Our target was a carboxymuconolactone decarboxylase-like domain-containing protein from Sphingobium.

Target sequence: MADSRLDAALEVQRAMFPPGFADNAMKNASEFSKPFFVMMAEQLFGEIWTRPGLSRRDRSLITVAMLTVLNRSEELQLHVPGAIANGVTRDEIREVLLQAMGYGGVPYAVAAFKSADEALRKLDAADAAKTA

Starting minibinder: SEDDEVYERFEEFMEEAFDALDSGEADARRRIAVALEEALEAAGPHYNDPRIRELLREFARRAREAYPDDEDLLDALAYYFIGDDELLDILFA

Folding the sequences together gives this model.
């Protein structure tokens, strides 16, 4: 049961994030923190992200919006490329950030645009390197 | 053992990444990106094996020392190391 749910979580994360990301999150886990990281992976990525009621694409749009208004630039470095992997376009990411500016405030949108610019530059560099 | 087999495969891909880093050739970035992606996929759940961590730290140090001004390479590596504060700190020290 737990192995199956963790496997589902890893499949979602590997489809969205760079190789090894999920396992790296465990790198700094102390004995105190490790149960949280396992539970988060299983419940968030293994159970919520796998529900059929919204597509992974739609979940990415929602996630980018929430991270923007929560001022989570670090997590946006993951979820902007993750949204691209789930079929969201760059134009759509721009629209989500603009929507978040209207409801969440300019300073958070400024931080989110900077984070998205950085994430997309890094993704482009990695993709360009592989095709050169 | 399985751990040793995973490490050996990871090490083989990392040797290619190191060779490419040292090559000075026009296709070095491509070779690094392909080799590093394959290495990280091979590591999988063993990403935190101390031997794997040491090779990744060594790679990040040498990349920073050899190509401190190659923004395209550093951005590509920063993508592969997203979420890894230790490697990112080494890369951009």
């Amino acid at each position: 049961m737990a192995d199956s749910r963790l496997d589902a979580a890893l499949e979602v994360q590997r489809a969205m994030f760079p190789p090894g990301f999920a396992d790296n999150a465990m790198k700094n886990a102390s004995e105190f923190s490790k149960p949280f990281f396992v539970m988060m992976a299983e419940q968030l990525f293994g159970e919520i992200w796998t529900r059929p009621g919204l597509s992974r694409r739609d979940r990415s749009l929602i996630t980018v919006a929430m991270l923007t208004v929560l001022n989570r630039s670090e997590e946006l470095q993951l979820h902007v490329p993750g949204a691209i992997a789930n079929g969201v376009t760059r134009d759509e990411i721009r629209e989500v950030l603009l929507q978040a500016m209207g409801y969440g405030g300019v300073p958070y949108a400024v931080a989110a645009f900077k984070s998205a610019d950085e994430a997309l530059r890094k993704l482009d560099a990695a993709d360009a390197a592989k095709t050169a | 053992s399985e751990d040793d087999e995973v490490y050996e495969r990871f090490e083989e891909f990392m040797e290619e990444a190191f060779d490419a880093l040292d090559s000075g050739e026009a296709d070095a970035r491509r070779r690094i990106a392909v080799a590093l992606e394959e290495a990280l996929e091979a590591a999988g759940p063993h990403y935190n094996d101390p031997r794997i961590r040491e090779l990744l730290r060594e790679f990040a140090r040498r990349a920073r020392e050899a190509y401190p001004d190659d923004e395209d390479l550093l951005d590509a590596l920063a993508y592969y190391f997203i979420g890894d504060d230790e490697l990112l700190d080494i890369l951009f020290a």

Every structure and outcome here came from a model's prediction, and none from an experiment.

## Trial 1

With Y79L and I82H, predicted binding came out far weaker than for the starting design. In the binder's fourth helix, Y79 had rested against the target's P18, P81, K122, L123 and A126, whereas leucine reached only K122 and L123. Just beyond that helix, H82 traded the target's P18 for F21. Losing nonpolar coverage probably hurt, though we couldn't separate the mutations. The start remained our working design.

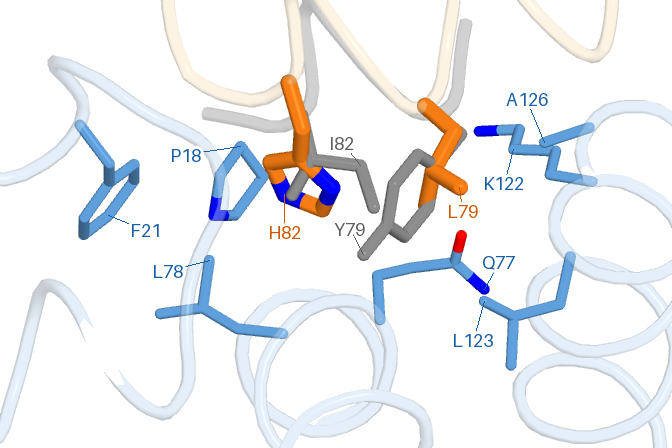
Y79L and I82H near target P18, F21, Q77, L78, K122, L123 and A126, with old side chains gray, new ones orange and target residues blue. Here and below, any dashes link polar atoms that lie close in one sampled model; the text goes by what most predictions agree on, which may be fewer bonds.

## Trial 2

With D75S and D84E, the predicted affinity stayed about where it was. In the fourth helix, serine replaced a salt bridge to the target's R121 with a hydrogen bond and let go of K122. The longer loop residue E84 gained a hydrogen bond to the target's N24. Either these changes offset each other or neither mattered much. We kept neither.

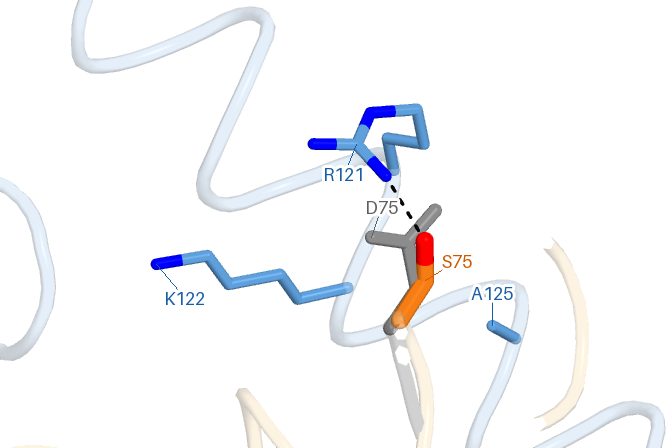
D75S beside target R121, K122 and A125.

## Trial 3

The E37D, Y79R, D85N variant was expected to bind far more weakly than the working design. The model couldn't place it reliably, so we had no new contacts to read. Shortening E37, in the binder's second helix, may have strained its salt bridge to the target's K130, and arginine brought charge to Y79's largely nonpolar site. D85N removed a negative charge near the target's E74, which should be harmless. All were dropped.

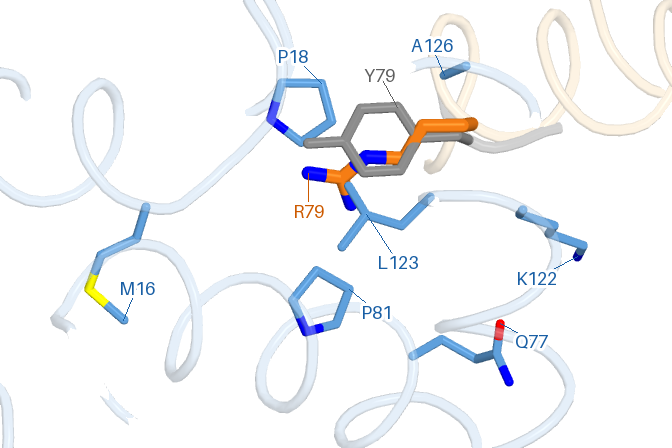
Y79R among target P18, P81, K122, L123 and A126.

## Trial 4

For E37N, N48L and E86D, the predicted verdict was worse, and we set them aside. Neutral N37 still touched the target's K130 but couldn't form a salt bridge. Loop residue L48 stayed against the target's K27 but lost asparagine's hydrogen bond to the D23 backbone. Position 86 had no lasting contact either way, so the lost polar links were the likelier causes.

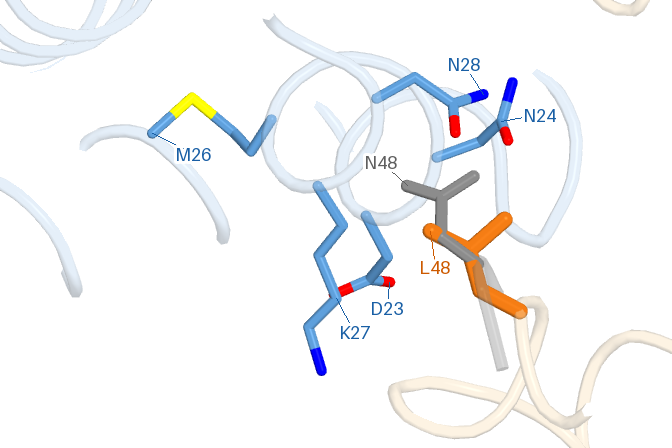
N48L near target D23, N24, K27 and N28.

## Trial 5

With E38D, E41L and D72L, modelled binding came out stronger, and this became the working design. In the fourth helix, D72 had only grazed the target's A125, while leucine settled against it. L41, in the second helix, kept the contact with the target's P19, and position 38 stayed clear. Alanine and proline offer a carboxylate no partner, so leucine plausibly suited both sites. The binder's R30 also gained a backbone hydrogen bond with the target's A129.

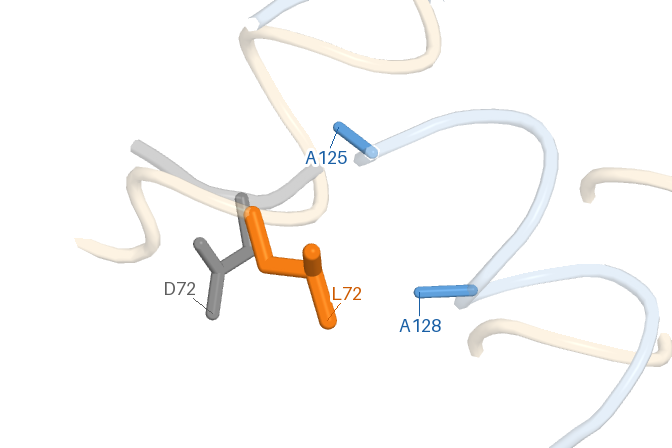
D72L beside target A125 and A128.

## Trial 6

With P45Y and Y79R, the predicted affinity fell, and we kept neither. Loop residue Y45 leaned on the target's D23, which proline had only brushed. R79 reached the same target residues as tyrosine had, so lost contacts didn't explain the drop. Perhaps a flexible, charged side chain sat poorly between the target's L123 and positively charged K122.

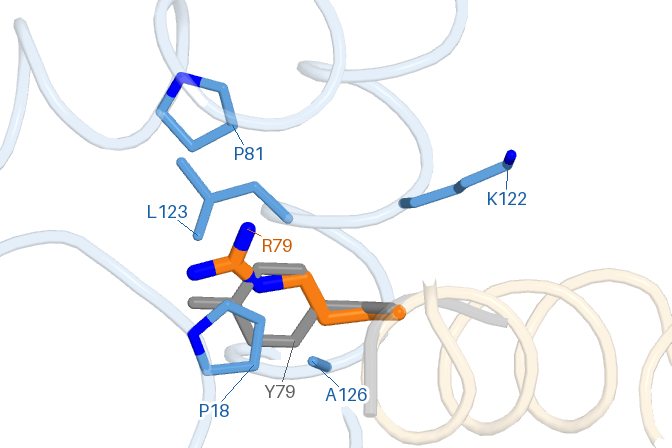
Y79R with target P18, P81, K122, L123 and A126.

## Trial 7

The A33G, L41Y variant was predicted to bind more weakly than the working design, and was dropped. In the second helix, A33 had met the target's A129 and K130, but glycine scarcely reached K130 and may have loosened the helix too. Y41 still lay against the target's P19, so its extra bulk found no new partner. The binder's I82 also lost the target's L78.

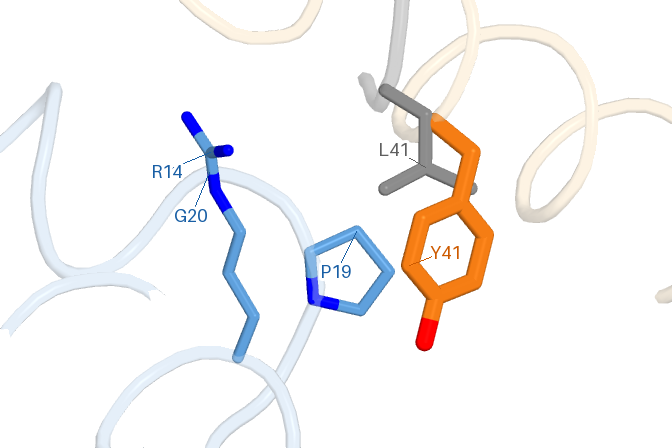
L41Y near target R14, P19 and G20.

## Trial 8

For R30Q and Y80R, the computed verdict was far worse, and we discarded both. No trustworthy arrangement of the complex emerged. Previously, R30 in the second helix had lain along the target's K130 and A132, and Y80 in the fourth had covered P19 and A126. Glutamine has less reach, and arginine puts charge against nonpolar partners, so either could have contributed.

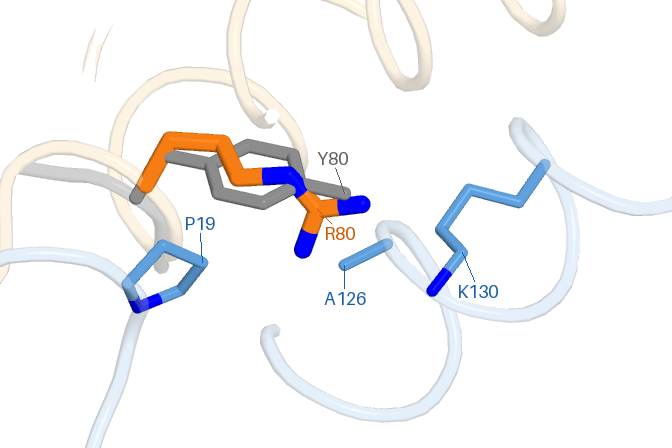
Y80R, overlaid on the earlier design's pose, with target P19, A126 and K130.

## Trial 9

With E37W and N48F, predicted binding came out far weaker, so the working design stood. Here too, the binder's placement was uncertain. E37 had paired with the target's K130, and N48 had hydrogen-bonded to the target's N28. The aromatic replacements offered no negative charge or amide, and their bulk may have been hard to accommodate.

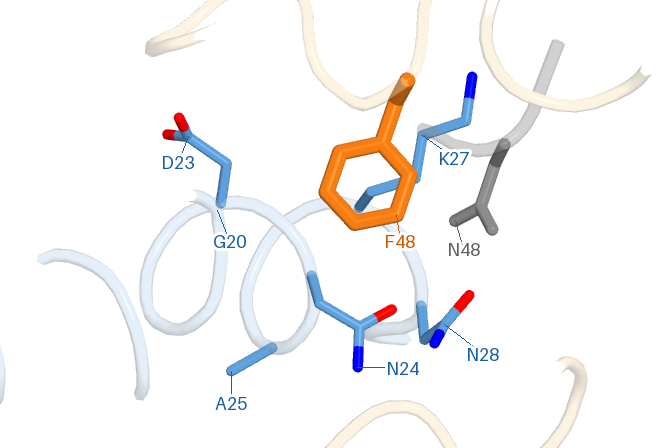
N48F near target D23, N24, K27 and N28.

## Trial 10

With A33W and Y47N, the modelled affinity fell sharply, and neither was kept. Both side chains actually gained contacts: W33 added the target's A126, and loop residue N47 added K27 and a hydrogen bond to N24. But look at the neighbours. The binder's R30 and E37 lost their contact and salt bridge, respectively, with the target's K130, and Y80 lost A126. Tryptophan may have crowded them out.

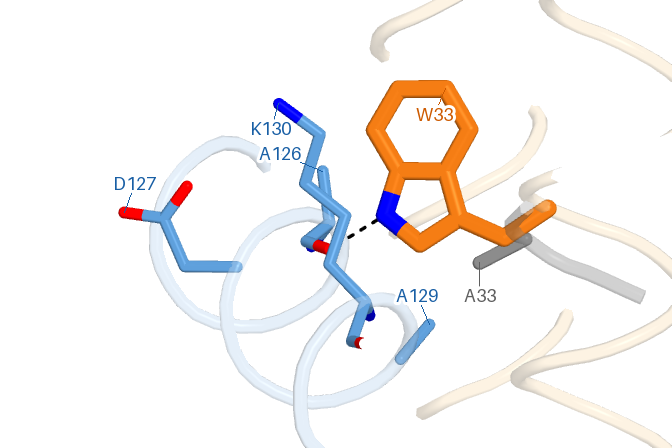
A33W beside target A126, D127, A129 and K130.

## Trial 11

The L40Q, Y47F variant was expected to bind far more weakly, and we left it behind. In the second helix, L40 had rested on the target's P19, which polar glutamine only skimmed. F47 kept tyrosine's contact with the target's N24. Weaker nonpolar packing or the missing hydroxyl might have mattered, but these modest contact changes didn't account for so large a drop.

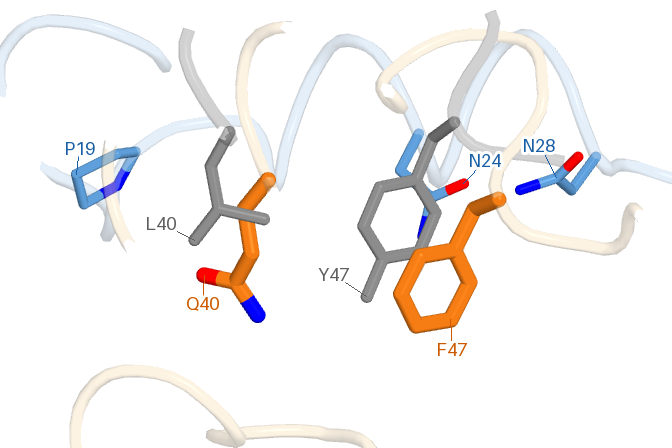
Y47F and L40Q near target P19, N24 and N28.

## Trial 12

For L36V and F92Y, the predicted verdict was better, and both entered the working design. Position 36, in the second helix, had no lasting target contact before or after. Y92, in the fifth, just brushed the target's K122. Elsewhere, the binder's D75 gained contact with K122, and I82 with the target's F21 and Q77. The benefit may have been indirect, through how the binder's helices settled together.

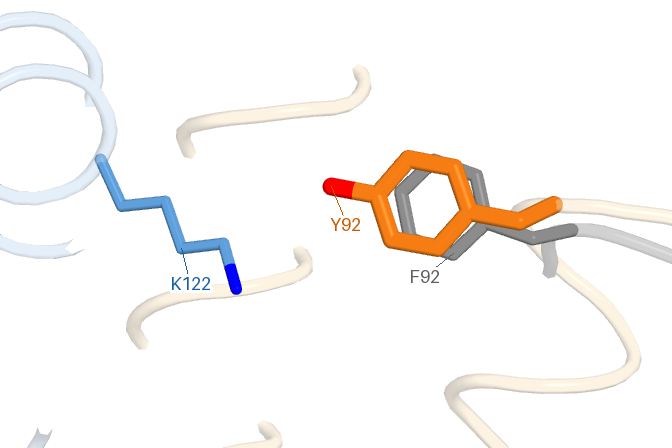
F92Y beside target K122.

## Trial 13

With A26E, E65R and Y80F, computed binding came out weaker, and we kept none. Binder positions 26 and 65 made no steady contact with the target. Y80 had sat firmly on the target's P19 and A126, which phenylalanine only grazed, suggesting that the hydroxyl helped seat the ring. The binder's R29 also lost the target's A129, and I82 lost F21.

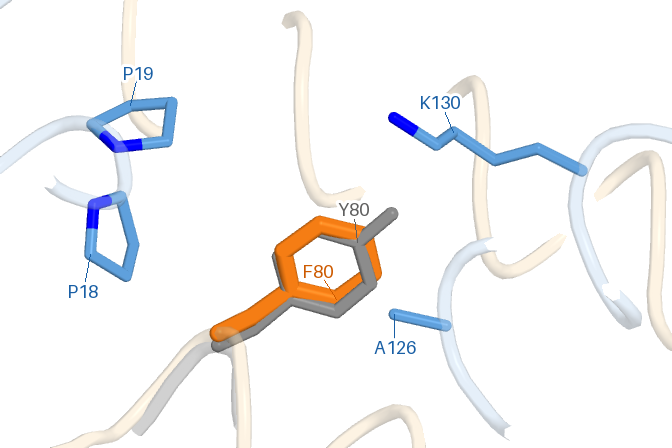
Y80F among target P18, P19, A126 and K130.

## Trial 14

With G44L, P45L and Y79W, the predicted affinity fell steeply, and all were dropped. L44 reached the target's R14, L45 made only glancing contacts, and W79 kept tyrosine's partners while adding the target's P81. However, the binder's R53 came near the target's like-charged K27, and I82 lost F21. Replacing both glycine and proline may have reshaped their loop, although tryptophan's bulk was also a suspect.

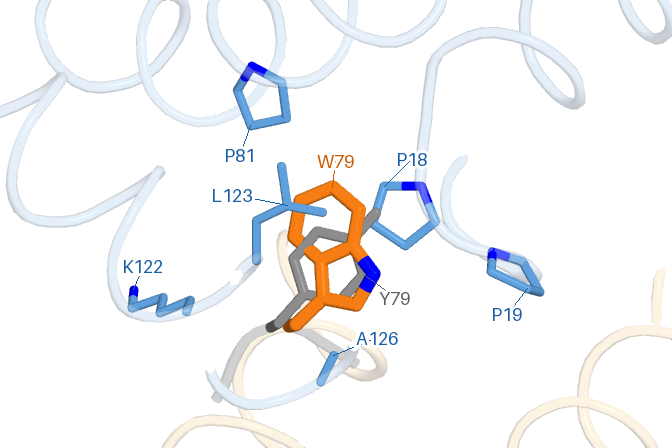
Y79W among target P18, P19, P81, K122, L123 and A126.

## Trial 15

The E37A, L40A variant was predicted to bind far more weakly than the working design, which we retained. A37 lost the salt bridge to the target's K130 and nearly left P19. A40 did contact P19, which leucine had only grazed in this design. Meanwhile, the binder's L72 lost the target's A129, and I82 lost F21, so trimming the second helix may have shifted the wider fit.

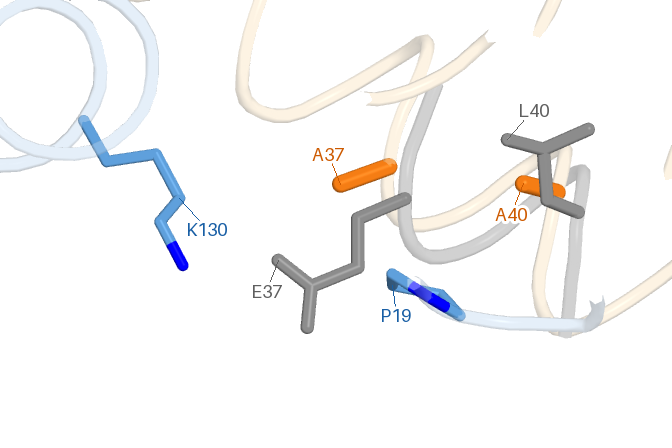
L40A and E37A beside target P19 and K130.

## Trial 16

For F13Y and E37A, the modelled verdict was worse, and neither was carried forward. Position 13, in the binder's first helix, stayed off the target. A37 kept touching the target's P19 but again gave up the K130 salt bridge, the likeliest cause. The milder drop than in the previous trial hinted that L40A had added a cost of its own.

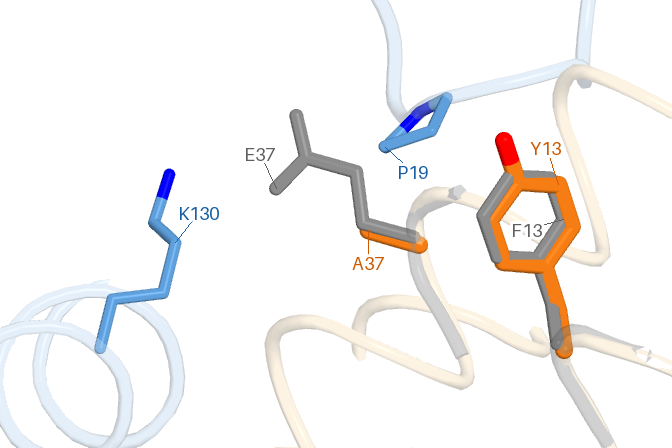
E37A and F13Y, with target P19 and K130.

## Trial 17

With Y47H, N48I and A76V, predicted binding came out far weaker, so we discarded them. H47 left the target's N24, I48 lay against M26 and K27, and V76 kept alanine's partners, A125 and A126. The whole binder shifted, and its R29, R30 and L72 lost their earlier links to the target's A129. A branched side chain in the fourth helix could have forced that move, as could the altered loop.

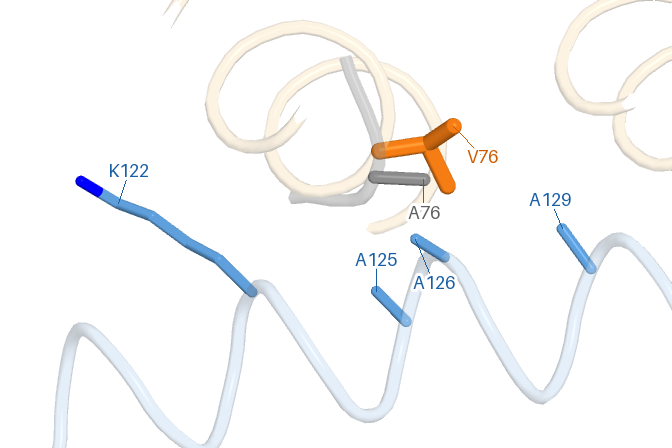
A76V facing target K122, A125, A126 and A129.

## Trial 18

With R29K and L41F, the computed affinity fell, and we kept neither. In the second helix, lysine nearly lost arginine's contact with the target's A129. F41 pressed on the target's P19 more than leucine had, but the binder's Y80 lost that same proline. The added ring may have gained its contact at Y80's expense.

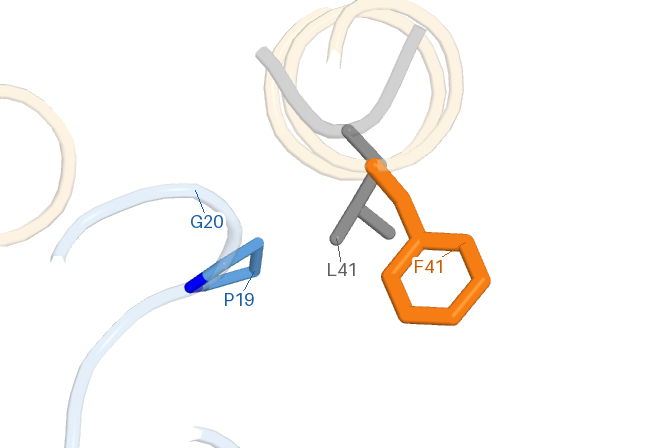
L41F beside target P19 and G20.

## Trial 19

The P45Q, Y67R variant was expected to bind more strongly, and became the working design. Both sites lay in binder loops. Q45 only brushed the target's D23, much as proline had, and position 67 had no lasting contact. The binder's L72 did gain the target's A128, perhaps through a small rearrangement, but direct contacts didn't explain the improvement.

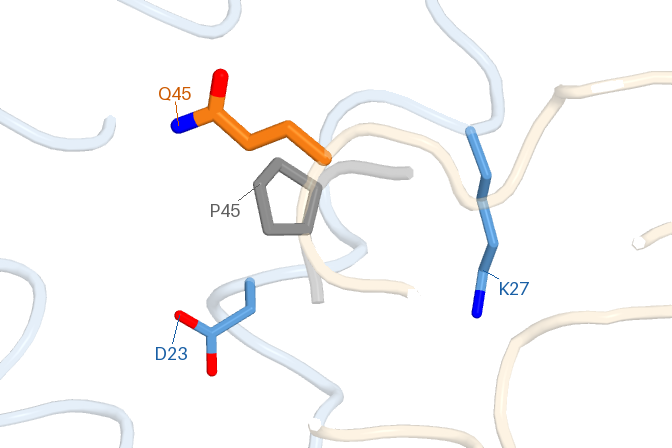
P45Q near target D23 and K27.

## What the target wanted

That design was the overall best, with a confidently modelled interface and far stronger predicted binding than the start. It carried L36V, E38D, E41L, P45Q, Y67R, D72L and F92Y.

Final sequence: SEDDEVYERFEEFMEEAFDALDSGEADARRRIAVAVEDALLAAGQHYNDPRIRELLREFARRAREARPDDELLLDALAYYFIGDDELLDILYA

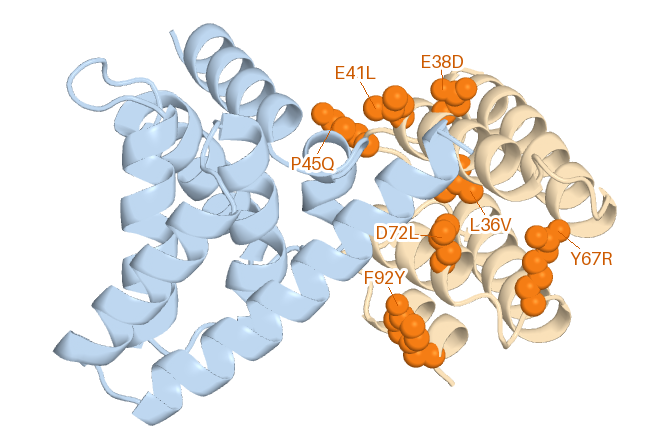
The final complex, with the target pale blue, the binder pale orange and side chains that differ from the start as orange spheres.

So what should we take away? Every trial combined mutations, so these lessons are inferences. The predictions favored a snug, largely nonpolar face on the binder's fourth helix. That meant leucine at 72 against the target's A125, A128 and A129, and small alanines at 76 and 78. It also meant tyrosine at 79 over the target's P18, K122, L123 and A126, tyrosine at 80 over P19 and A126, and isoleucine at 82 against P18, F21, Q77 and L78.

Along the second helix, they favored glutamate at 37 for the target's K130, arginines at 29 and 30 along its C-terminal end, alanine at 33, and leucines at 40 and 41. In the following loop, they favored keeping G44, Y47 and N48 by the target's N24 and K27. The binder's D75 salt bridge to the target's R121 looked more negotiable.

The predictions argued against removing the charge at 37, putting arginine at 79 or 80, making 48 hydrophobic, and adding aromatic bulk at 33 or 41. Above all, extra contacts at one residue often came with losses at its neighbours, and the favored designs left the existing fit largely intact.